# Tuning a minibinder for ribosomal protein S19e

The target, 30S ribosomal protein S19e: MFKIMDNKVYGIPKATILKKLKRRGKWGGAHTSLNKLTSGIPKHLRGKAKDITKDLIREGLLLSKPTSYGLEVSLNPKRRKEIDEIIHEYLSKE

The starting minibinder: QEEEEEEEEEEEEEEEEDEDALDKLILFGWAMILVIKEALERRKFSPKFREELRKDYDEFKRLVEKFVEKNPEMRRAAEKILEQLEELIKQLQ

In silico complex, binder last:
Amino acid sequence: MFKIMDNKVYGIPKATILKKLKRRGKWGGAHTSLNKLTSGIPKHLRGKAKDITKDLIREGLLLSKPTSYGLEVSLNPKRRKEIDEIIHEYLSKE
Amino acid sequence: QEEEEEEEEEEEEEEEEDEDALDKLILFGWAMILVIKEALERRKFSPKFREELRKDYDEFKRLVEKFVEKNPEMRRAAEKILEQLEELIKQLQ
Repeated sequence: MFKIMDNKVYGIPKATILKKLKRRGKWGGAHTSLNKLTSGIPKHLRGKAKDITKDLIREGLLLSKPTSYGLEVSLNPKRRKEIDEIIHEYLSKE
Repeated sequence: QEEEEEEEEEEEEEEEEDEDALDKLILFGWAMILVIKEALERRKFSPKFREELRKDYDEFKRLVEKFVEKNPEMRRAAEKILEQLEELIKQLQ
């Protein structure tokens, strides 16, 4: 019961990270680097995007794998329905 | 052979550059929102902070407007983020 419950402020960026991973098929053992997820954002702002990703790990929506290059993440396949619901709720047109 | 999967992964990233651009813009805008809210909460922000943020916002707005020209269905989402950022930036004054 952590920061994901601040969904009014963080829902859109969390859903965006989930959608990006889903689009690239990064489920379970198919990891991608945290640095790749935050590329294109100015360096001094990347910390906030990484914090959002860490919140998703803490909530069990992402799995994490430490590597020599840093942290890698993937979608938790046991939470697929919840992940899809978050993406739909925050990134669908209203 | 099996190493081809890595090469195909790179090609797919290139073909989906518009979707990647959208995701980057959303994260860029929300990272700015969160940084500003944190600065307002601490009631501590310098003229240098304001200058850097104004430059970030100007670049973000240019990128968003170019994206919306190619993707007009995204106009409402873009306006929403720009409105939130403008409101927060006014509070830094």

Every structure and change in binding described here was predicted by computation, and none was measured.

## Mutant 1

With Phe28 to Leu, Glu38 to Arg and Asp56 to Gln installed, the binder was predicted to be far inferior. No reliable complex emerged. In the parent sequence, Phe28 had rested on the target's Pro42 and Leu45, Glu38 had formed a salt bridge with its Lys48, and Asp56 had hydrogen-bonded to its His44. Arginine could have repelled Lys48, but any of the swaps may have been responsible.

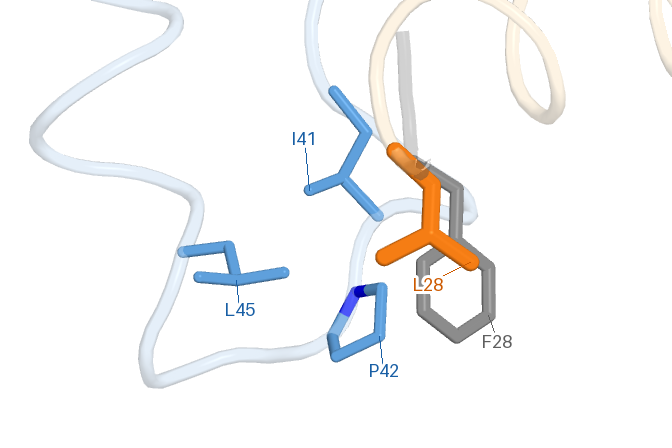
Phe28 to Leu near target Ile41, Pro42 and Leu45, with the old side chain gray, the new one orange and target residues blue. Each close-up shows one of several predicted models, with close polar atoms joined by dashes; a bond that most other predictions lack is treated as absent in the text.

## Mutant 2

The mutant carrying Glu19 to Tyr, Phe28 to Glu and Leu34 to Phe looked like a much worse binder in the prediction. Its placement on the target was also uncertain. Tyrosine could not reproduce Glu19's salt bridges to target Lys19 and Arg23, and Glu28 brought charge to a greasy contact. Phe34 added bulk where leucine had fitted against target Tyr10, Lys48 and Ile52.

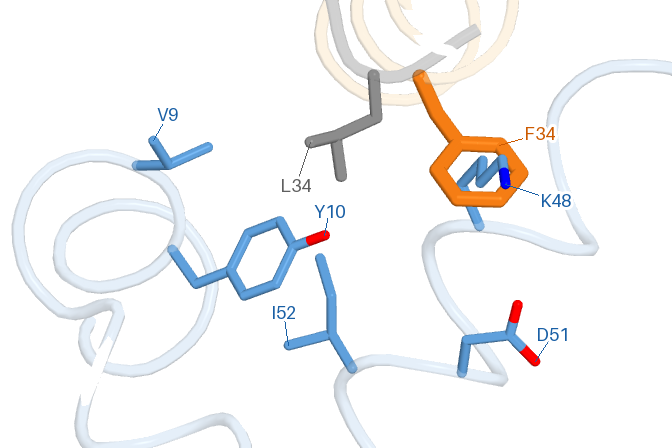
Leu34 to Phe, laid onto the parent's pose, near target Tyr10, Lys48 and Ile52.

## Mutant 3

Two swaps were made, Ile26 to Leu and Phe28 to Trp, and predicted binding improved. Leu26 kept the contact with target Thr16. Trp28 lay against target Ile41 and Pro42 instead of Pro42 and Leu45, while the binder's Leu27 lost Pro13 and Ile41. The broader ring may have covered this hydrophobic loop better, though neither swap was tested alone. This became the parent sequence.

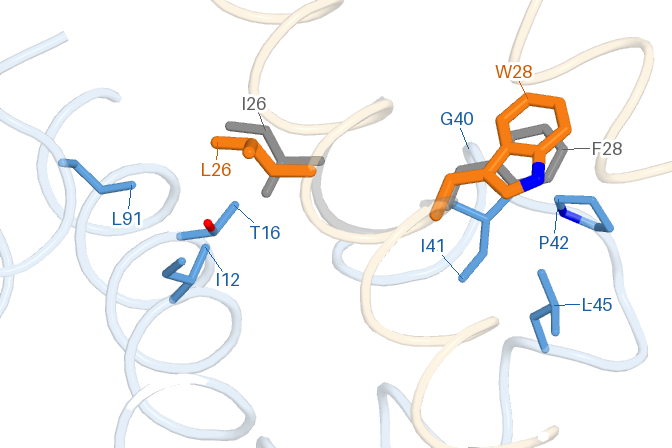
Phe28 to Trp and Ile26 to Leu, with target Thr16, Ile41, Pro42 and Leu45.

## Mutant 4

After Trp28 to Arg and Trp30 to Arg, binding was expected to be far poorer. The model found no convincing way to dock this mutant. Both rings had covered nonpolar target surface, Trp28 at Ile41 and Pro42, and Trp30 at Val9, Ile12 and Pro13. Replacing both with charged chains plausibly removed too much packing.

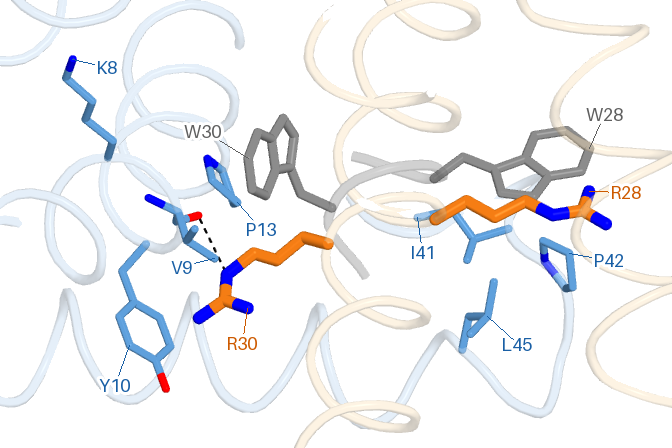
Trp28 to Arg and Trp30 to Arg, with target Val9, Pro13, Ile41 and Pro42.

## Mutant 5

With Glu16 to Arg, Trp30 to Arg and Ala31 to Leu in place, the modelled binder proved superior. The pose shifted. Ala31 had reached only target Lys48, whereas Leu31 also met Ile41, Leu45 and Ala49, apparently filling spare hydrophobic space. Arg30 lay along target Ile12 and Thr16, hydrogen-bonded to Thr16 and formed a salt bridge with Glu94. Position 16 made no lasting contact before or after.

Arg30 was thus acceptable in this setting, which cast suspicion on Arg28 in the previous mutant. All three swaps were carried forward.

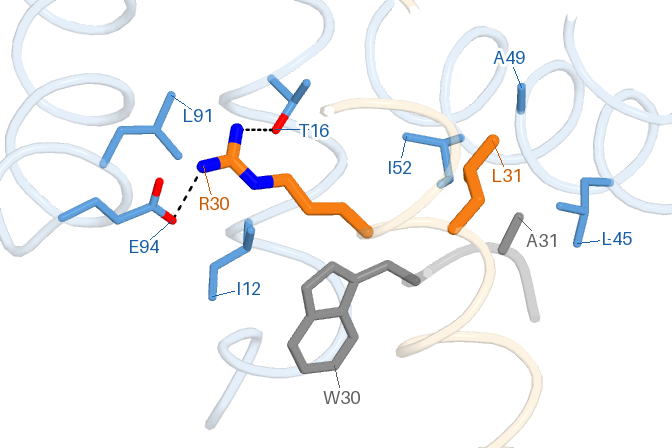
Trp30 to Arg and Ala31 to Leu, with target Ile12, Thr16, Leu45, Ala49 and Glu94.

## Mutant 6

The mutant with Lys37 to Pro, Glu38 to Gln and Asp56 to Leu was predicted to bind far worse than the parent sequence. Pro37 lost the contact with target Val9 and may have disturbed the first helix, since proline lacks a backbone hydrogen-bond donor. Gln38 only grazed target Tyr10 and Lys48, giving up a hydrogen bond and a salt bridge. Leu56 still touched target Pro42 and His44 but could not hydrogen-bond to the histidine.

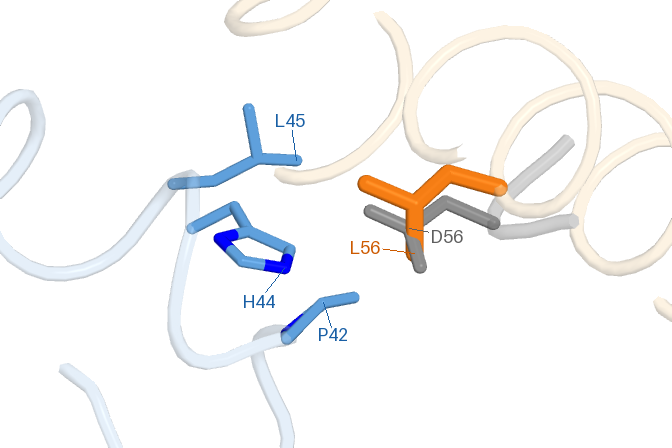
Asp56 to Leu beside target Pro42, His44 and Leu45.

## Mutant 7

Swapping Leu34 to Ala and Glu52 to Arg left predicted binding about the same. Alanine retained target Val9, Tyr10 and Pro13 but no longer reached Lys48 or Ile52. Arg52 leaned on target His44, which glutamate had only brushed, and the binder's Trp28 picked up Ile41 and Leu45. Gains may have offset losses, and the parent sequence stayed.

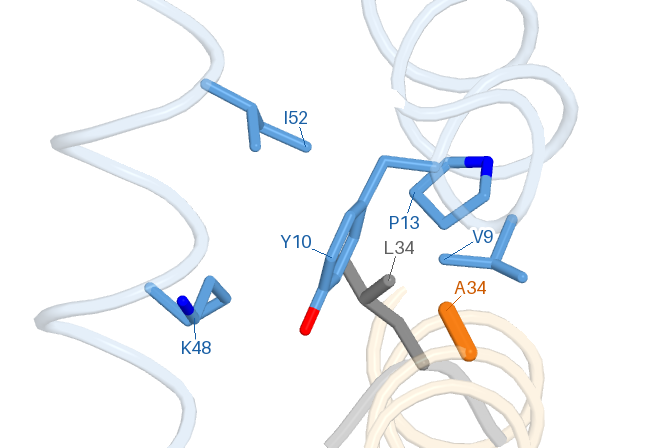
Leu34 to Ala among target Val9, Tyr10, Pro13, Lys48 and Ile52.

## Mutant 8

Given Arg30 to Met and Glu38 to Ala, the model expected poorer binding. Methionine touched target Ile12 and Pro13 but lost arginine's polar links to Thr16 and Glu94. Ala38 let go of target Tyr10 and Lys48. A new salt bridge from the binder's Asp23 to Lys19, replacing one to Arg24, apparently did not compensate.

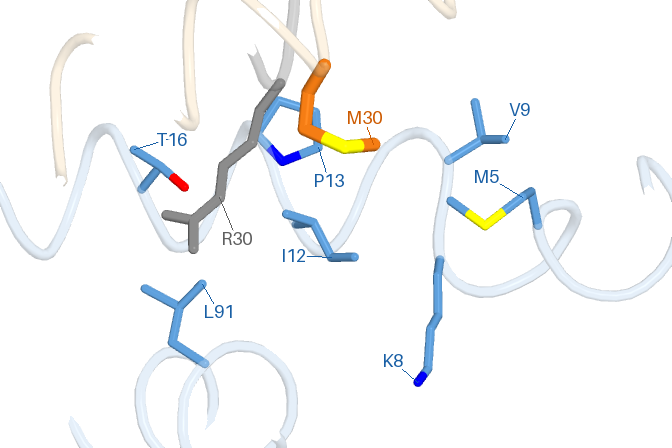
Arg30 to Met near target Ile12, Pro13 and Thr16.

## Mutant 9

With Trp28 to Ser, Leu34 to Ile and Glu38 to Arg installed, the binder was computed to be far inferior. It had no dependable bound position. Serine offered little to cover target Pro42, isoleucine changed the shape presented to the patch around Tyr10, and arginine reversed the charge facing Lys48. Their separate costs could not be distinguished.

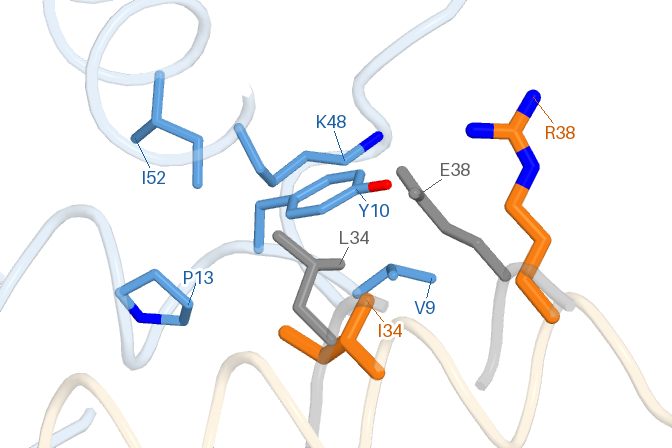
Leu34 to Ile and Glu38 to Arg, with target Tyr10, Lys48 and Ile52.

## Mutant 10

The combination of Trp28 to Met, Leu34 to Glu and Lys80 to Gln looked much worse in the model. Met28 still touched target Pro42, and position 80 stayed clear of the target. Glu34 kept target Tyr10 and Pro13 but lost Val9, Lys48 and Ile52. Since alanine had been tolerated there, burying a charge seemed a likelier problem than lost reach, though removing the ring at 28 may also have mattered.

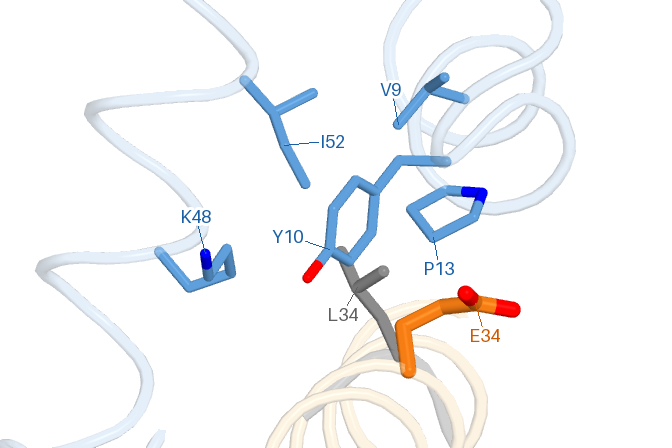
Leu34 to Glu among target Val9, Tyr10, Pro13, Lys48 and Ile52.

## Mutant 11

Asp23 to Gly and Glu38 to Gln were introduced, and predicted binding declined. Glycine gave up salt bridges to target Arg23 and Arg24, and its flexibility tends to destabilize helices. Gln38 hydrogen-bonded to target Tyr10 and Lys48 but could not form a salt bridge. Both swaps removed negative charge opposite basic target residues.

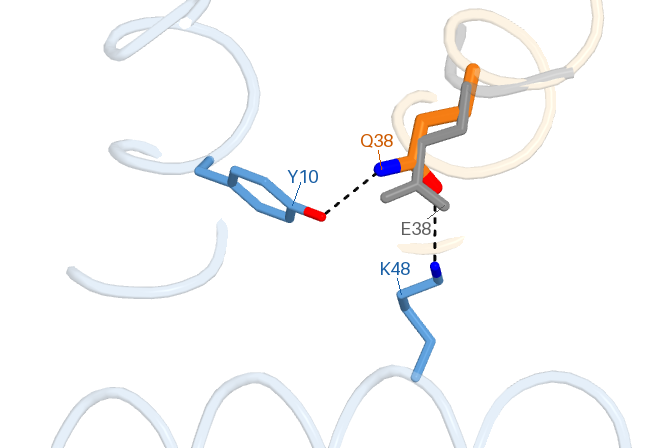
Glu38 to Gln facing target Tyr10 and Lys48.

## Mutant 12

With Lys24 to Glu, Glu38 to Ile and Glu52 to Pro, binding was expected to be weaker. Glu24 stayed on target Gly40 and gained a salt bridge to Lys20. However, Ile38 traded target Tyr10 and Lys48 for Met5, and the binder's Leu31 lost much of its packing. Pro52 touched target His44 but may have strained the second helix.

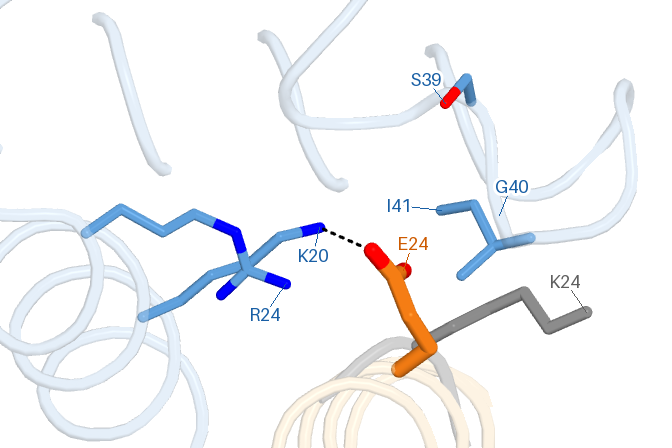
Lys24 to Glu near target Lys20, Arg24 and Gly40.

## Mutant 13

Installing Lys24 to Thr and Arg75 to Ala gave a binder predicted to be superior. Thr24 kept the contact with target Gly40, and the binder's Asp23 gained a salt bridge to Lys20. Position 75, in the third helix, held no persistent contact either way. Removing positive charge near a basic surface may have helped, although the swaps were not separated. This became the new parent sequence.

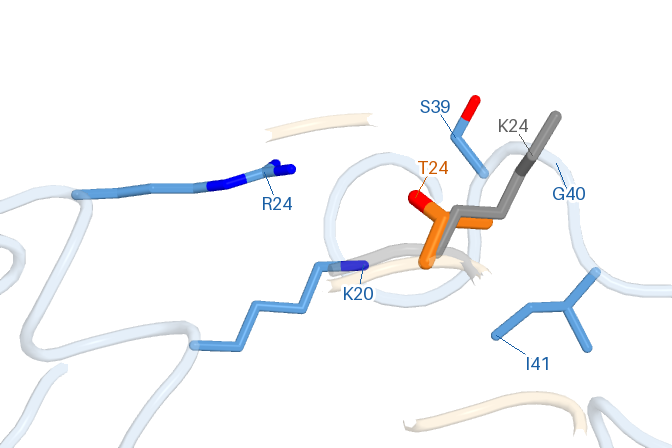
Lys24 to Thr near target Lys20, Arg24 and Gly40.

## Mutant 14

The Arg30 to Glu and Leu34 to Phe mutant looked worse than the parent sequence in the prediction. Glu30 remained against target Ile12 and Thr16 but lost the hydrogen bond to Thr16. Phe34 no longer met target Ile52, and the binder's Glu38 lost its hydrogen bond to Tyr10, perhaps because the ring crowded that area.

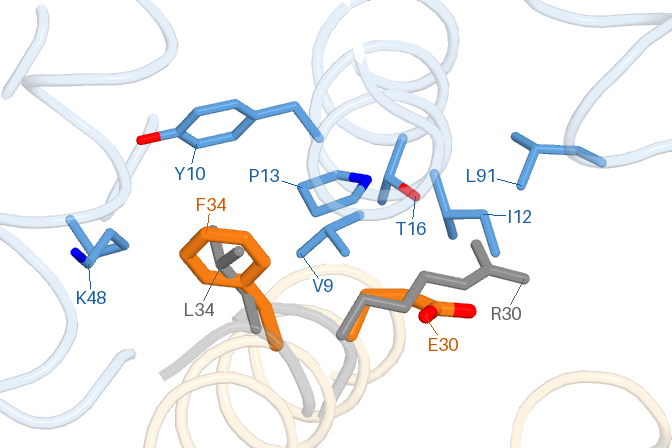
Leu34 to Phe and Arg30 to Glu, with target Tyr10, Ile12, Thr16 and Lys48.

## Mutant 15

Changing Arg42 to Lys and Lys80 to Arg produced no clear change in predicted binding. Position 42 remained off the interface. Lys80 had by now formed a salt bridge with target Glu94, which Arg80 exchanged for a hydrogen bond to the backbone of Lys93. Neither swap was kept.

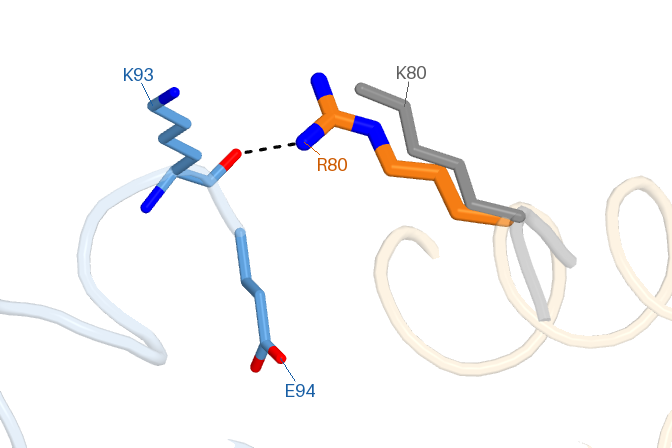
Lys80 to Arg beside target Lys93 and Glu94.

## Mutant 16

After Glu52 to Arg and Ile89 to Val, binding was expected to be comparable. Either residue at 52 rested on target His44, suggesting that charge mattered little there. Position 89 did not engage the target, and the parent sequence was retained.

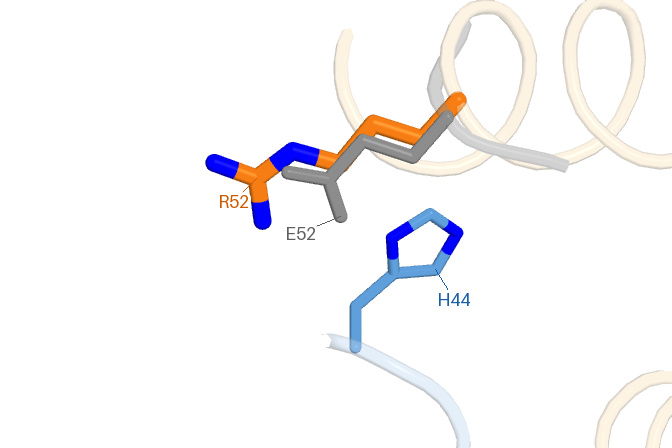
Glu52 to Arg beside target His44.

## Mutant 17

With Glu7 to Leu, Glu69 to Lys and Lys80 to Arg installed, the modelled binder was roughly equivalent. Positions 7 and 69 stayed off the interface. Arg80 lost the salt bridge to target Glu94 at no evident cost, so that link seemed dispensable. These swaps were also left behind.

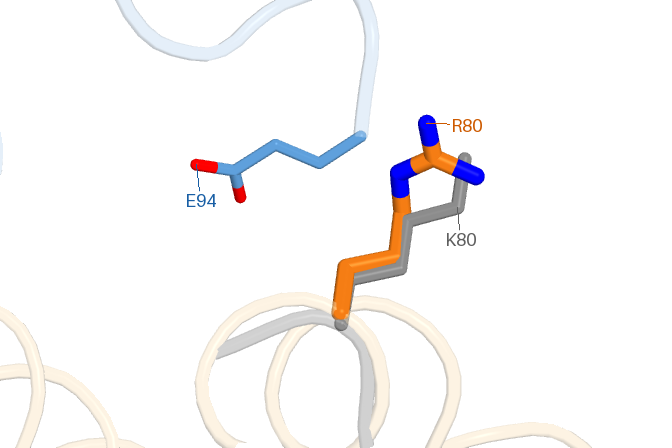
Lys80 to Arg near target Glu94.

## What the target wants

Mutant 13 was the best design, with a confidently modelled interface and far better predicted binding than the start. It carried Glu16 to Arg, Lys24 to Thr, Ile26 to Leu, Phe28 to Trp, Trp30 to Arg, Ala31 to Leu and Arg75 to Ala.

Its sequence: QEEEEEEEEEEEEEEREDEDALDTLLLWGRLMILVIKEALERRKFSPKFREELRKDYDEFKRLVEKFVEKNPEMARAAEKILEQLEELIKQLQ

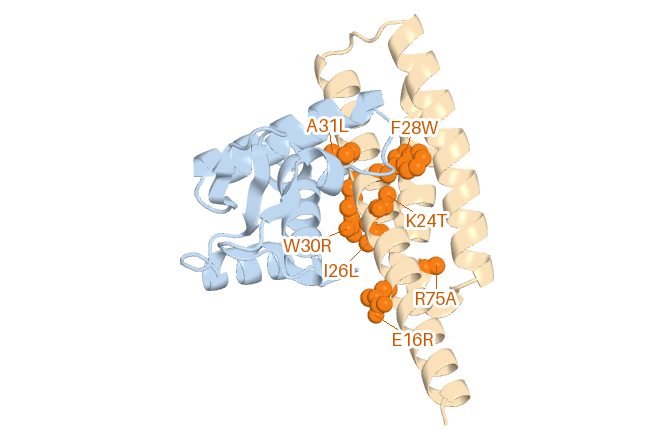
The final complex, with the target pale blue, the binder pale orange and side chains that differ from the start as orange spheres.

The predictions favored a hydrophobic face on the binder's first helix, though swaps always came in groups and single-position preferences remain inferences. That face used Leu27 against target Thr16, Ile17 and Ile41, an aromatic ring at 28 over Ile41 and Pro42, and Leu31 against Ile41, Leu45, Lys48 and Ala49. Met32 and Val35 added cover on Leu45. Position 34, near target Tyr10, suited leucine and tolerated alanine.

Around this core, the predictions favored acids at binder positions 19, 20 and 23 facing the target's Lys20, Arg23 and Arg24 cluster, with neutral threonine at 24. They also favored Arg30 hydrogen-bonding to target Thr16, Glu38 engaging Tyr10 and Lys48, and Asp56 at His44. Positions 52 and 80 appeared more forgiving.

The changes to avoid were those seen in mutants with poorer predicted binding: losing the ring at 28, putting charge, a ring or isoleucine at 34, replacing Glu38, and placing proline or glycine in the contacting helices.